# Shaping an antibody against a DUF2635 protein

The target is a DUF2635 domain-containing protein from Arsenophonus nasoniae. Its binding site combines strands with neighbouring loops, offering aromatic, oily and charged side chains.

Target sequence: MSYQRLWFVKPKDNRLVPVPYYPDDPLMLLPEEGMWIKENQYWRNRRDDGDIKILDIRDPDNPVRKQPKTTDKTDKKVSEE

Starting antibody Fv: VH: QVQLLESGAELARPGASVKLSCKASGYTSTNYVMQWVRQRPGQGLEWIGAIQFLTGATRYSQKFKGKATLTADTSSSTASMQLSSLASEDSAVYYCARGLFALEYWGQGTSVTVSS VL: DIQMTQSPSSLSASLGGKVTITCKANQDIDDELAWYQHKPGKGPRLLIYYTDLLQSGISSRFSGSGSGRDYSFSISNLEPEDAATYYCLQFGSSSRTFGGGTKLEIK

Backbone model:
Amino acid sequence: MSYQRLWFVKPKDNRLVPVPYYPDDPLMLLPEEGMWIKENQYWRNRRDDGDIKILDIRDPDNPVRKQPKTTDKTDKKVSEE
Amino acid sequence: QVQLLESGAELARPGASVKLSCKASGYTSTNYVMQWVRQRPGQGLEWIGAIQFLTGATRYSQKFKGKATLTADTSSSTASMQLSSLASEDSAVYYCARGLFALEYWGQGTSVTVSS
Amino acid sequence: DIQMTQSPSSLSASLGGKVTITCKANQDIDDELAWYQHKPGKGPRLLIYYTDLLQSGISSRFSGSGSGRDYSFSISNLEPEDAATYYCLQFGSSSRTFGGGTKLEIK
């Protein structure tokens, strides 16, 4: 059983970030609340260009994922750092 | 909270056209795709197509090319689907759903009945 | 042009039990598969996407697995509200294809 690494990403600073579905047809934009995507060179480029934030990673060694925190209207951090 | 509110039930004659609407609230519609799905009586779900609010870009299932026309109005956050040349097989419940890959949030459905 | 074969078409099970539903694609869809619950008079509800990622707010009684062309969906510890029709959806191409659905009855 194989799977790819997924990233949970949000647009940085309300940038309009295309989500490629086919190579030549960027039909969709990355939603404000974020979404899981398959990590690949396109998304690595978006990270390196500062277009997205990576907020969570589905690791190949741990495919079971905890529920995300609350919605994009987040409360304060609970970790007291 | 995300809400998709679909227009009311439609009764139409064969050969007519109807326009269904889906008003989005609780999020910034310009960043999202609206998709459309139907369910005929006693049948499963069928994907119709998708539209990106910001650009107006569309993608259609091959079956619904020429049958469905998708539009979006960013100022009112409303996606619309026009069904043309209605026939009895177009009688169904039609759903709008928001989502990029998977369809995350769904409207309540609009019933369309085509009868003589 | 991806076809999805969902099995079984209907299913009856007891409260507290477990059921498993399968979907098979006619080509590799690379884990790009979601599962939905649909009750009459309501819009479908997303349960699982990317094969095994549980949607926010969905009970961990729902689970998914699979790869390539073969995918499974399970509900454990069945409750009365689980009576519904369940669908898989592939999104591994430019179009979307739903499986034929599985009507689950709780007896």

HC and LC mark the antibody's heavy and light chains, each numbered sequentially; residues without a chain label belong to the target. Every structure and outcome here comes from computational prediction and assessment of the interface, not from measurement. Each round mutates the current lead, initially the starting antibody, and is compared with it.

## 1. What happens with glutamate in place of HC Leu100 and tyrosine in place of LC Ser94?

The modelled interaction gets weaker, and both mutations are dropped. HC Leu100 rests against Met28 in the lead, while LC Ser94 touches Tyr22 and makes a backbone hydrogen bond with it. The variant has no reliable pose. A charge beside oily methionine may be costly, but either mutation could be responsible.

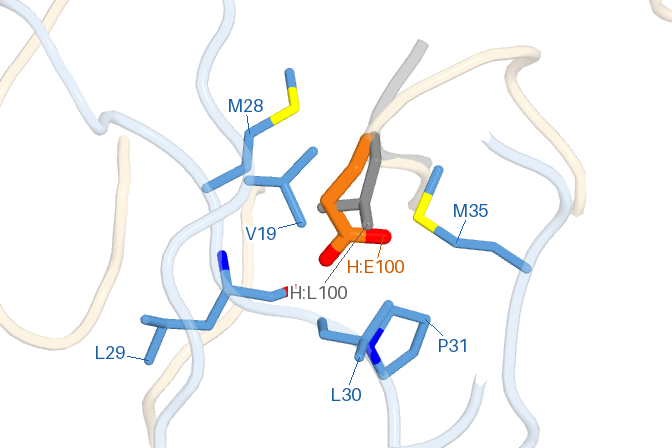
Glutamate in place of HC Leu100 near Val19, Met28 and Met35, with the old side chain gray, the new one orange and target residues blue. Throughout, dashed lines are the polar contacts of just the one model drawn; the text follows the consensus of the predictions, so the two can differ.

## 2. What about proline in place of HC Val33 and isoleucine in place of LC Tyr49?

This variant is expected to be a stronger binder and becomes the current lead. HC Pro33 keeps valine's contact with Met28, and HC Leu100 gains one with Val19. In the framework, LC Ile49 gives up tyrosine's packing and hydrogen bond with Trp36. Better nonpolar packing may outweigh that loss, though neither mutation is tested alone.

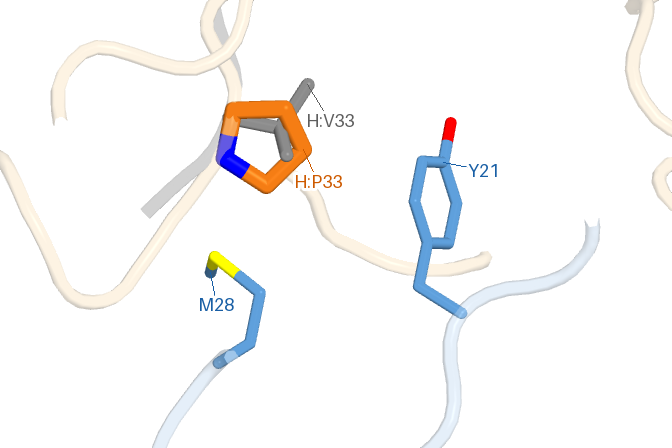
Proline in place of HC Val33, beside Tyr21 and Met28.

## 3. How does the lead take valine in place of HC Ala50 and leucine in place of LC Tyr50?

A weaker binder is expected, so the lead stays. LC Tyr50 spans Leu6, Trp36 and Lys38, whereas leucine holds only Leu6. HC Val50 adds just a glancing touch on Pro26, the pose shifts, and HC Leu100 loses Val19. Leucine probably cannot cover the strand surface as a broad ring does.

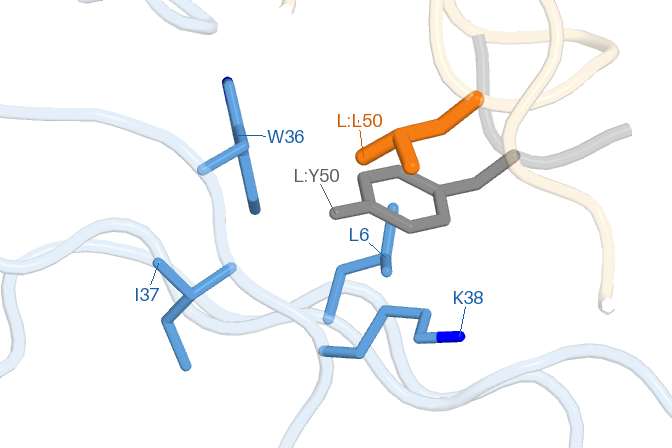
Leucine in place of LC Tyr50, near Leu6, Trp36 and Lys38.

## 4. What does tyrosine in place of LC Leu53 do?

The modelled interaction gets much weaker, and the mutation is discarded. This CDR-L2 leucine nestles against Leu6 and Trp36, a natural nonpolar match. With tyrosine the complex cannot be placed with confidence, leaving no contacts to explain why.

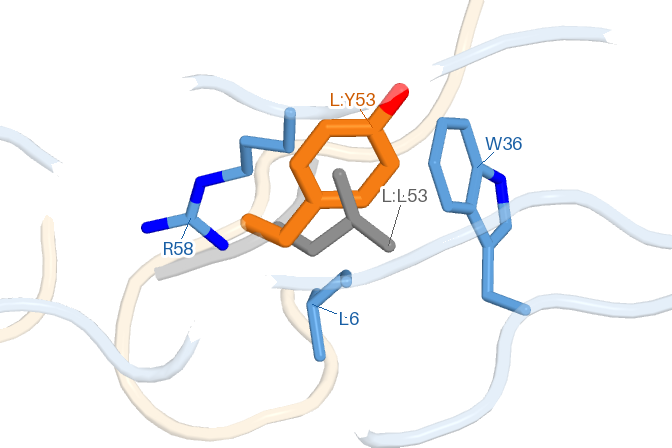
Tyrosine in place of LC Leu53, near Leu6, Trp36 and Arg58.

## 5. And leucine in place of HC Phe101?

Predicted binding is about the same, so phenylalanine stays. Leucine covers Tyr21 and Met35 as the ring does, while the pose shifts and LC Tyr50 gains a hydrogen bond to the Trp36 backbone. This CDR-H3 position seems to need hydrophobic bulk more than aromaticity.

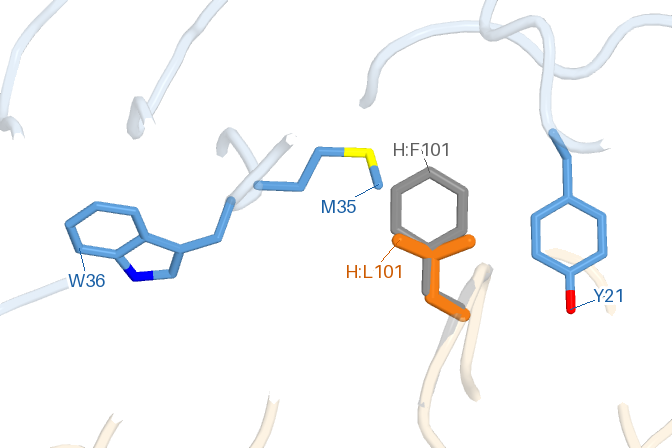
Leucine in place of HC Phe101, beside Tyr21, Met35 and Trp36.

## 6. What follows from leucine in place of HC Arg98 and serine in place of LC Tyr50?

The variant is expected to be a far weaker binder and is set aside. No dependable pose emerges. HC Arg98 only grazes Glu33 in the lead, while LC Tyr50 lies across Leu6, Trp36 and Lys38, making the small, polar serine the likelier cause.

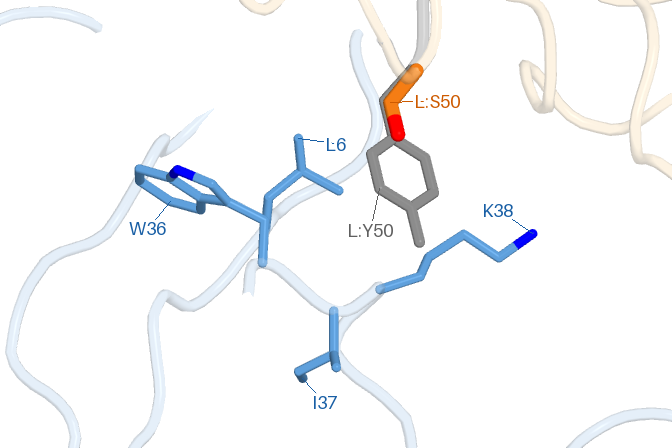
Serine in place of LC Tyr50, near Leu6, Trp36 and Lys38.

## 7. How do glycine in place of LC Tyr50 and lysine in place of LC Arg96 fare?

The modelled interaction weakens sharply, and neither is kept. The pose is again uncertain. LC Arg96 merely brushes Tyr21 in the lead, and lysine preserves its charge, whereas glycine removes the whole ring facing Leu6, Trp36 and Lys38. Suspicion falls on LC Tyr50, although it is never changed alone.

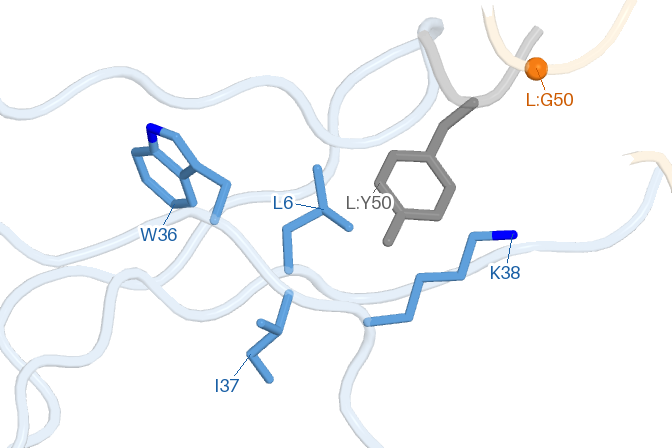
Glycine in place of LC Tyr50, near Leu6, Trp36 and Lys38.

## 8. What comes of asparagine in place of HC Arg98?

Expected binding is essentially unchanged, and the lead stands. The faint touch on Glu33 disappears, while HC Arg59 picks up Tyr21 and LC Asp31 picks up Ser2. The positive charge looks dispensable here, which supports blaming the serine in round 6.

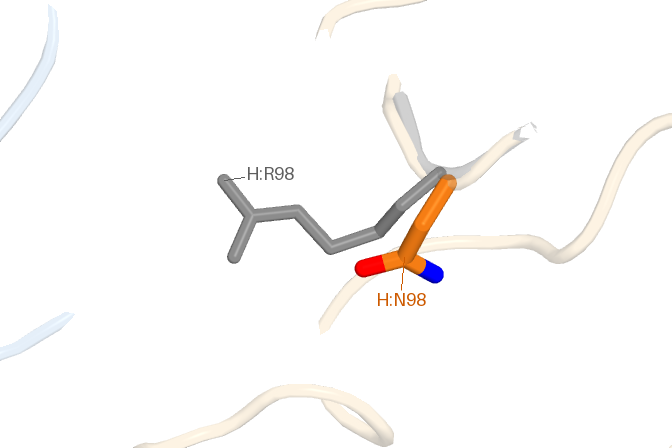
Asparagine in place of HC Arg98, with no target residue close enough to draw.

## 9. What if glutamate goes in place of HC Pro33 and glycine in place of HC Phe101?

A much weaker binder is expected, and the pair is dropped. In the lead, HC Pro33 meets Met28 and HC Phe101 meets Tyr21 and Met35; the variant has no trustworthy pose. Adding charge and removing bulk could each spoil this hydrophobic patch.

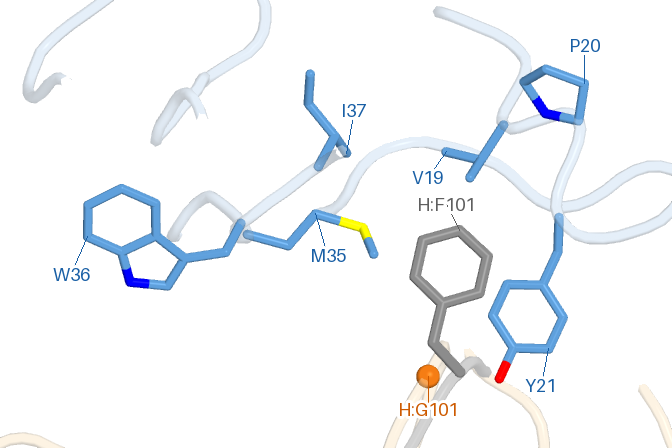
Glycine in place of HC Phe101, near Tyr21, Met35 and Trp36.

## 10. What is the effect of tyrosine in place of HC Ser29 and alanine in place of LC Asp52?

The modelled interaction gets stronger, and both carry forward. HC position 29 makes no lasting contact before or after, and LC Ala52 forfeits a salt bridge with Arg58. HC Tyr32 gains packing against Glu33. These contacts do not readily explain the gain, but an exposed salt bridge can be worth little in water.

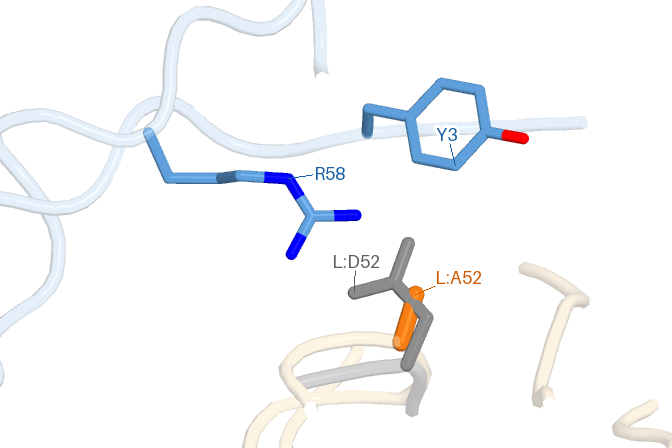
Alanine in place of LC Asp52, near Tyr3 and Arg58.

## 11. What about glutamine in place of LC Asp30 and proline in place of LC Leu53?

This is expected to be a far weaker binder, so the lead holds. LC Asp30 grips Lys38 through a salt bridge and a backbone hydrogen bond, and LC Leu53 touches Leu6, Trp36 and Arg58. The variant's placement is unreliable. Glutamine lacks the charge, and proline may distort CDR-L2; either could matter.

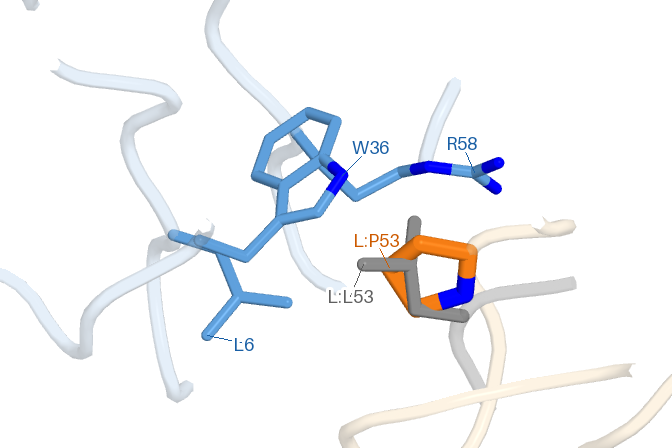
Proline in place of LC Leu53, near Leu6, Trp36 and Arg58.

## 12. How does the lead respond to tryptophan in place of HC Gln52 and isoleucine in place of LC Arg96?

The modelled interaction gets weaker, and neither mutation stays. Tryptophan keeps glutamine's contact with Met28 and adds Pro26, while isoleucine loses arginine's light touch on Tyr21. The pose shifts, and HC Arg59 hydrogen-bonds to the Asp24 backbone. Added contacts evidently do not guarantee a gain, and the cause remains unclear.

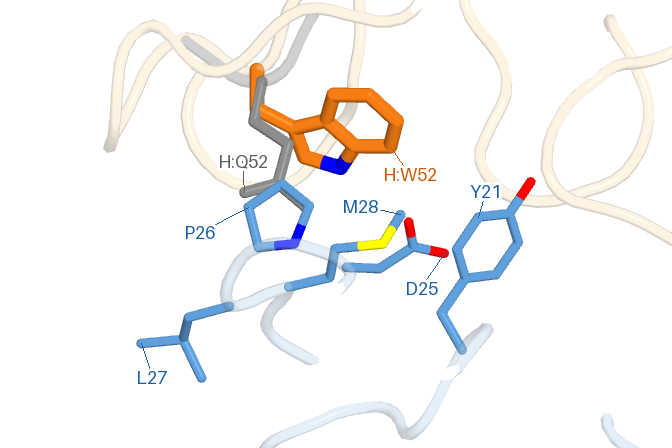
Tryptophan in place of HC Gln52, near Tyr21, Pro26 and Met28.

## 13. What does aspartate in place of LC Glu32 change?

A stronger binder is expected, and it becomes the current lead. The shorter acid keeps the salt bridge to Lys38 but no longer lies against it, and nearby LC Asp30 gains a backbone hydrogen bond with Gln4. Shortening the side chain may let CDR-L1 settle more favorably while preserving the charge pairing.

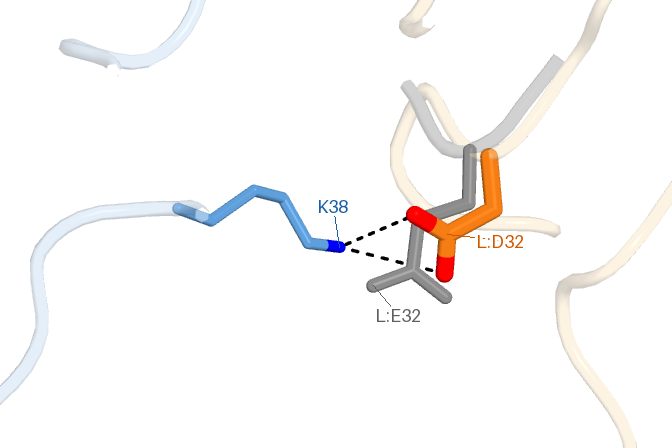
Aspartate in place of LC Glu32, beside Lys38.

## 14. What happens with tyrosine in place of LC Phe91 and proline in place of LC Ser94?

The modelled interaction strengthens, and both are kept. The old CDR-L3 residues only skim the loop around Tyr21 and Tyr22. Now LC Tyr91 makes a backbone hydrogen bond with Tyr22, and LC Pro94 sits against that residue, a familiar pairing of proline with an aromatic. LC Ile49 reaches Trp36, while HC Pro33 loses Met28. A firmer hold on Tyr22 plausibly explains the joint gain.

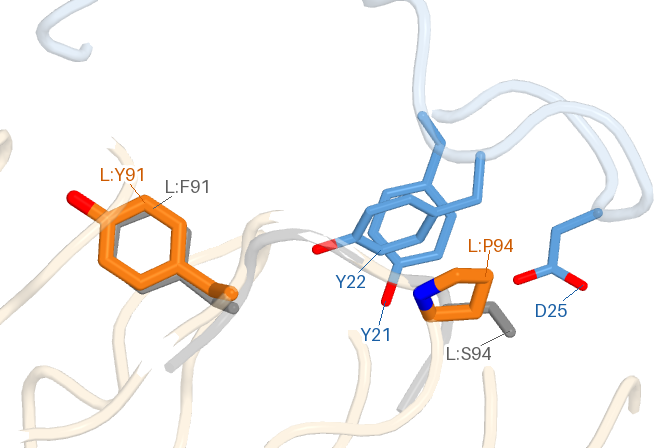
Proline in place of LC Ser94 and tyrosine in place of LC Phe91, near Tyr21, Tyr22 and Asp25.

## 15. How do tyrosine in place of LC Leu53 and lysine in place of LC Gly92 fare?

Predicted binding holds about level, so the lead is unchanged. Tyrosine keeps Leu6 and Arg58, trades Trp36 for Tyr3 and Pro63, and hydrogen-bonds to the Gln4 backbone. Lysine, like glycine, only grazes Tyr22. LC Leu54 gains a backbone hydrogen bond with Arg58, but LC Tyr50 loses Trp36 and HC Asn31 loses its bond to Glu32. Gains and losses seem to cancel, and the contrast with round 4 suggests this tyrosine's effect depends on its surroundings.

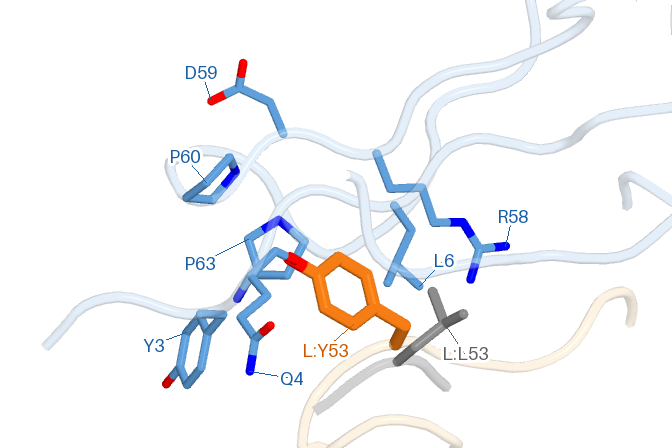
Tyrosine in place of LC Leu53, near Tyr3, Gln4, Leu6, Arg58 and Pro63.

## 16. What about alanine in place of HC Leu100 and aspartate in place of LC Ala52?

The variant is expected to be a much weaker binder and is dropped. HC Leu100 by now touches Tyr21, Met28 and Met35, with a backbone hydrogen bond to Tyr21; alanine retains only Met28. LC Asp52 exchanges packing on Tyr3 for the old Arg58 salt bridge. HC Thr28 and HC Asn31 lose their bonds to Glu32, and HC Gln52 loses Met28. An underfilled hydrophobic patch is a likely contributor.

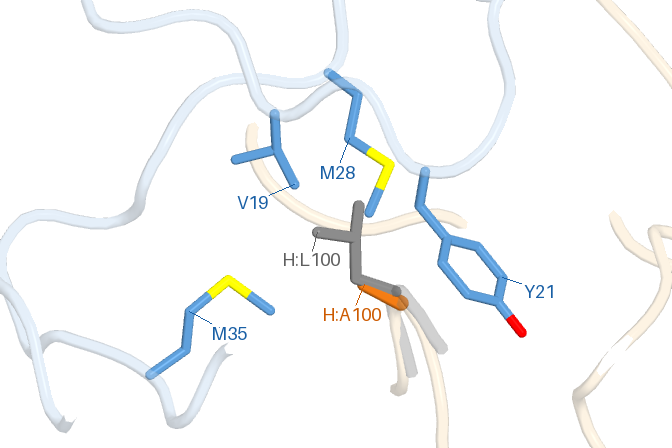
Alanine in place of HC Leu100, near Tyr21, Met28 and Met35.

## 17. And glutamate in place of HC Leu100 with histidine in place of LC Leu54?

The modelled interaction gets far weaker, and the lead stays. Glutamate still reaches Met28 and Met35 but loses both the packing and the hydrogen bond with Tyr21. HC Asn31 lets go of Glu32, and HC Gln52 of Met28. LC position 54 has no stable contact either way, so a charge among methionines is the likelier problem, consistent with round 1.

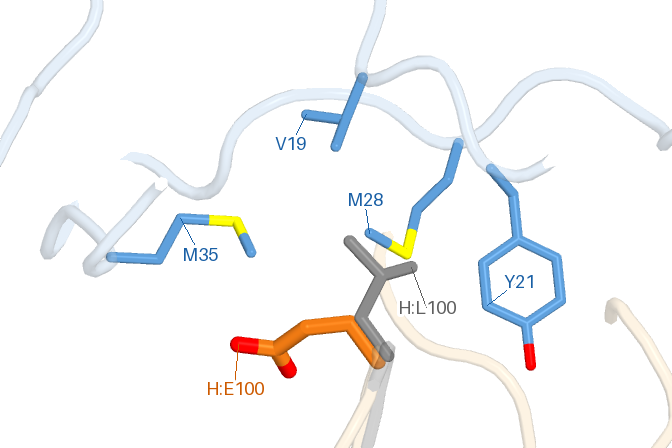
Glutamate in place of HC Leu100, near Tyr21, Met28 and Met35.

## 18. What comes of phenylalanine in place of HC Gln52 and lysine in place of LC Gly92?

This is expected to be a stronger binder, and both carry forward. Phenylalanine gives up glutamine's hydrogen bond to the Pro26 backbone but extends its packing from Pro26 and Met28 to Tyr21 and Asp25. HC Asn31 loses Pro31, and LC Asp30 loses its bonds to Gln4. Lysine again only brushes Tyr22, so the ring probably drives the gain, though it is not tested alone.

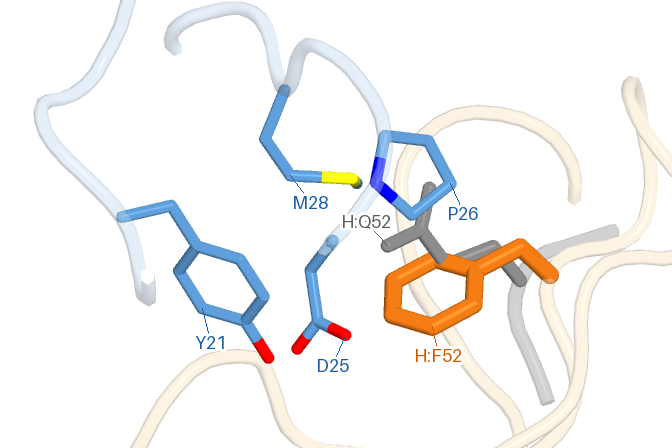
Phenylalanine in place of HC Gln52, beside Tyr21, Asp25, Pro26 and Met28.

## What does this target want from a binder?

The round 18 design is the best overall, with a confidently modelled interface, and is expected to be a much stronger binder than the start. It carries HC Tyr29, Pro33 and Phe52, and LC Asp32, Ile49, Ala52, Tyr91, Lys92 and Pro94.

Final antibody: VH: QVQLLESGAELARPGASVKLSCKASGYTYTNYPMQWVRQRPGQGLEWIGAIFFLTGATRYSQKFKGKATLTADTSSSTASMQLSSLASEDSAVYYCARGLFALEYWGQGTSVTVSS VL: DIQMTQSPSSLSASLGGKVTITCKANQDIDDDLAWYQHKPGKGPRLLIIYTALLQSGISSRFSGSGSGRDYSFSISNLEPEDAATYYCLQYKSPSRTFGGGTKLEIK

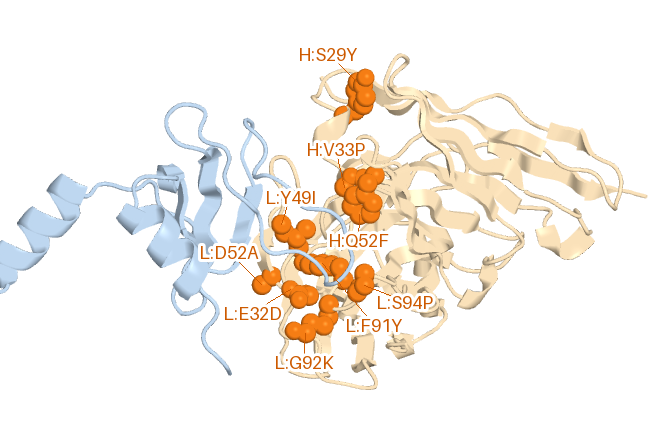
The final complex, with the target pale blue, the binder pale orange and side chains that differ from the start as orange spheres.

The predictions favor a hydrophobic centre over Tyr21, Met28 and Met35: leucine at HC 100, phenylalanine or leucine at HC 101, and phenylalanine at HC 52, reaching Pro26. On the strands, they favor LC Tyr50 and LC Leu53 against Leu6 and Trp36, with aspartates at LC 30 and 32 meeting Lys38. LC Tyr91 and LC Pro94 together suit Tyr22.

Around the edge, HC Thr28 and HC Asn31 bond to Glu32, HC Tyr32 and HC Arg98 to Glu33, and HC Arg59 to Asp25. Not every charge pair seems necessary: HC Arg98 is replaceable when tested, and the favored design lacks the Arg58 salt bridge.

The predictions argue against charged or tiny residues in the hydrophobic centre, removing the ring at LC 50, and proline at LC 53 together with loss of the LC 30 charge. Most of these warnings come from paired mutations, so the blame on any single residue is an inference.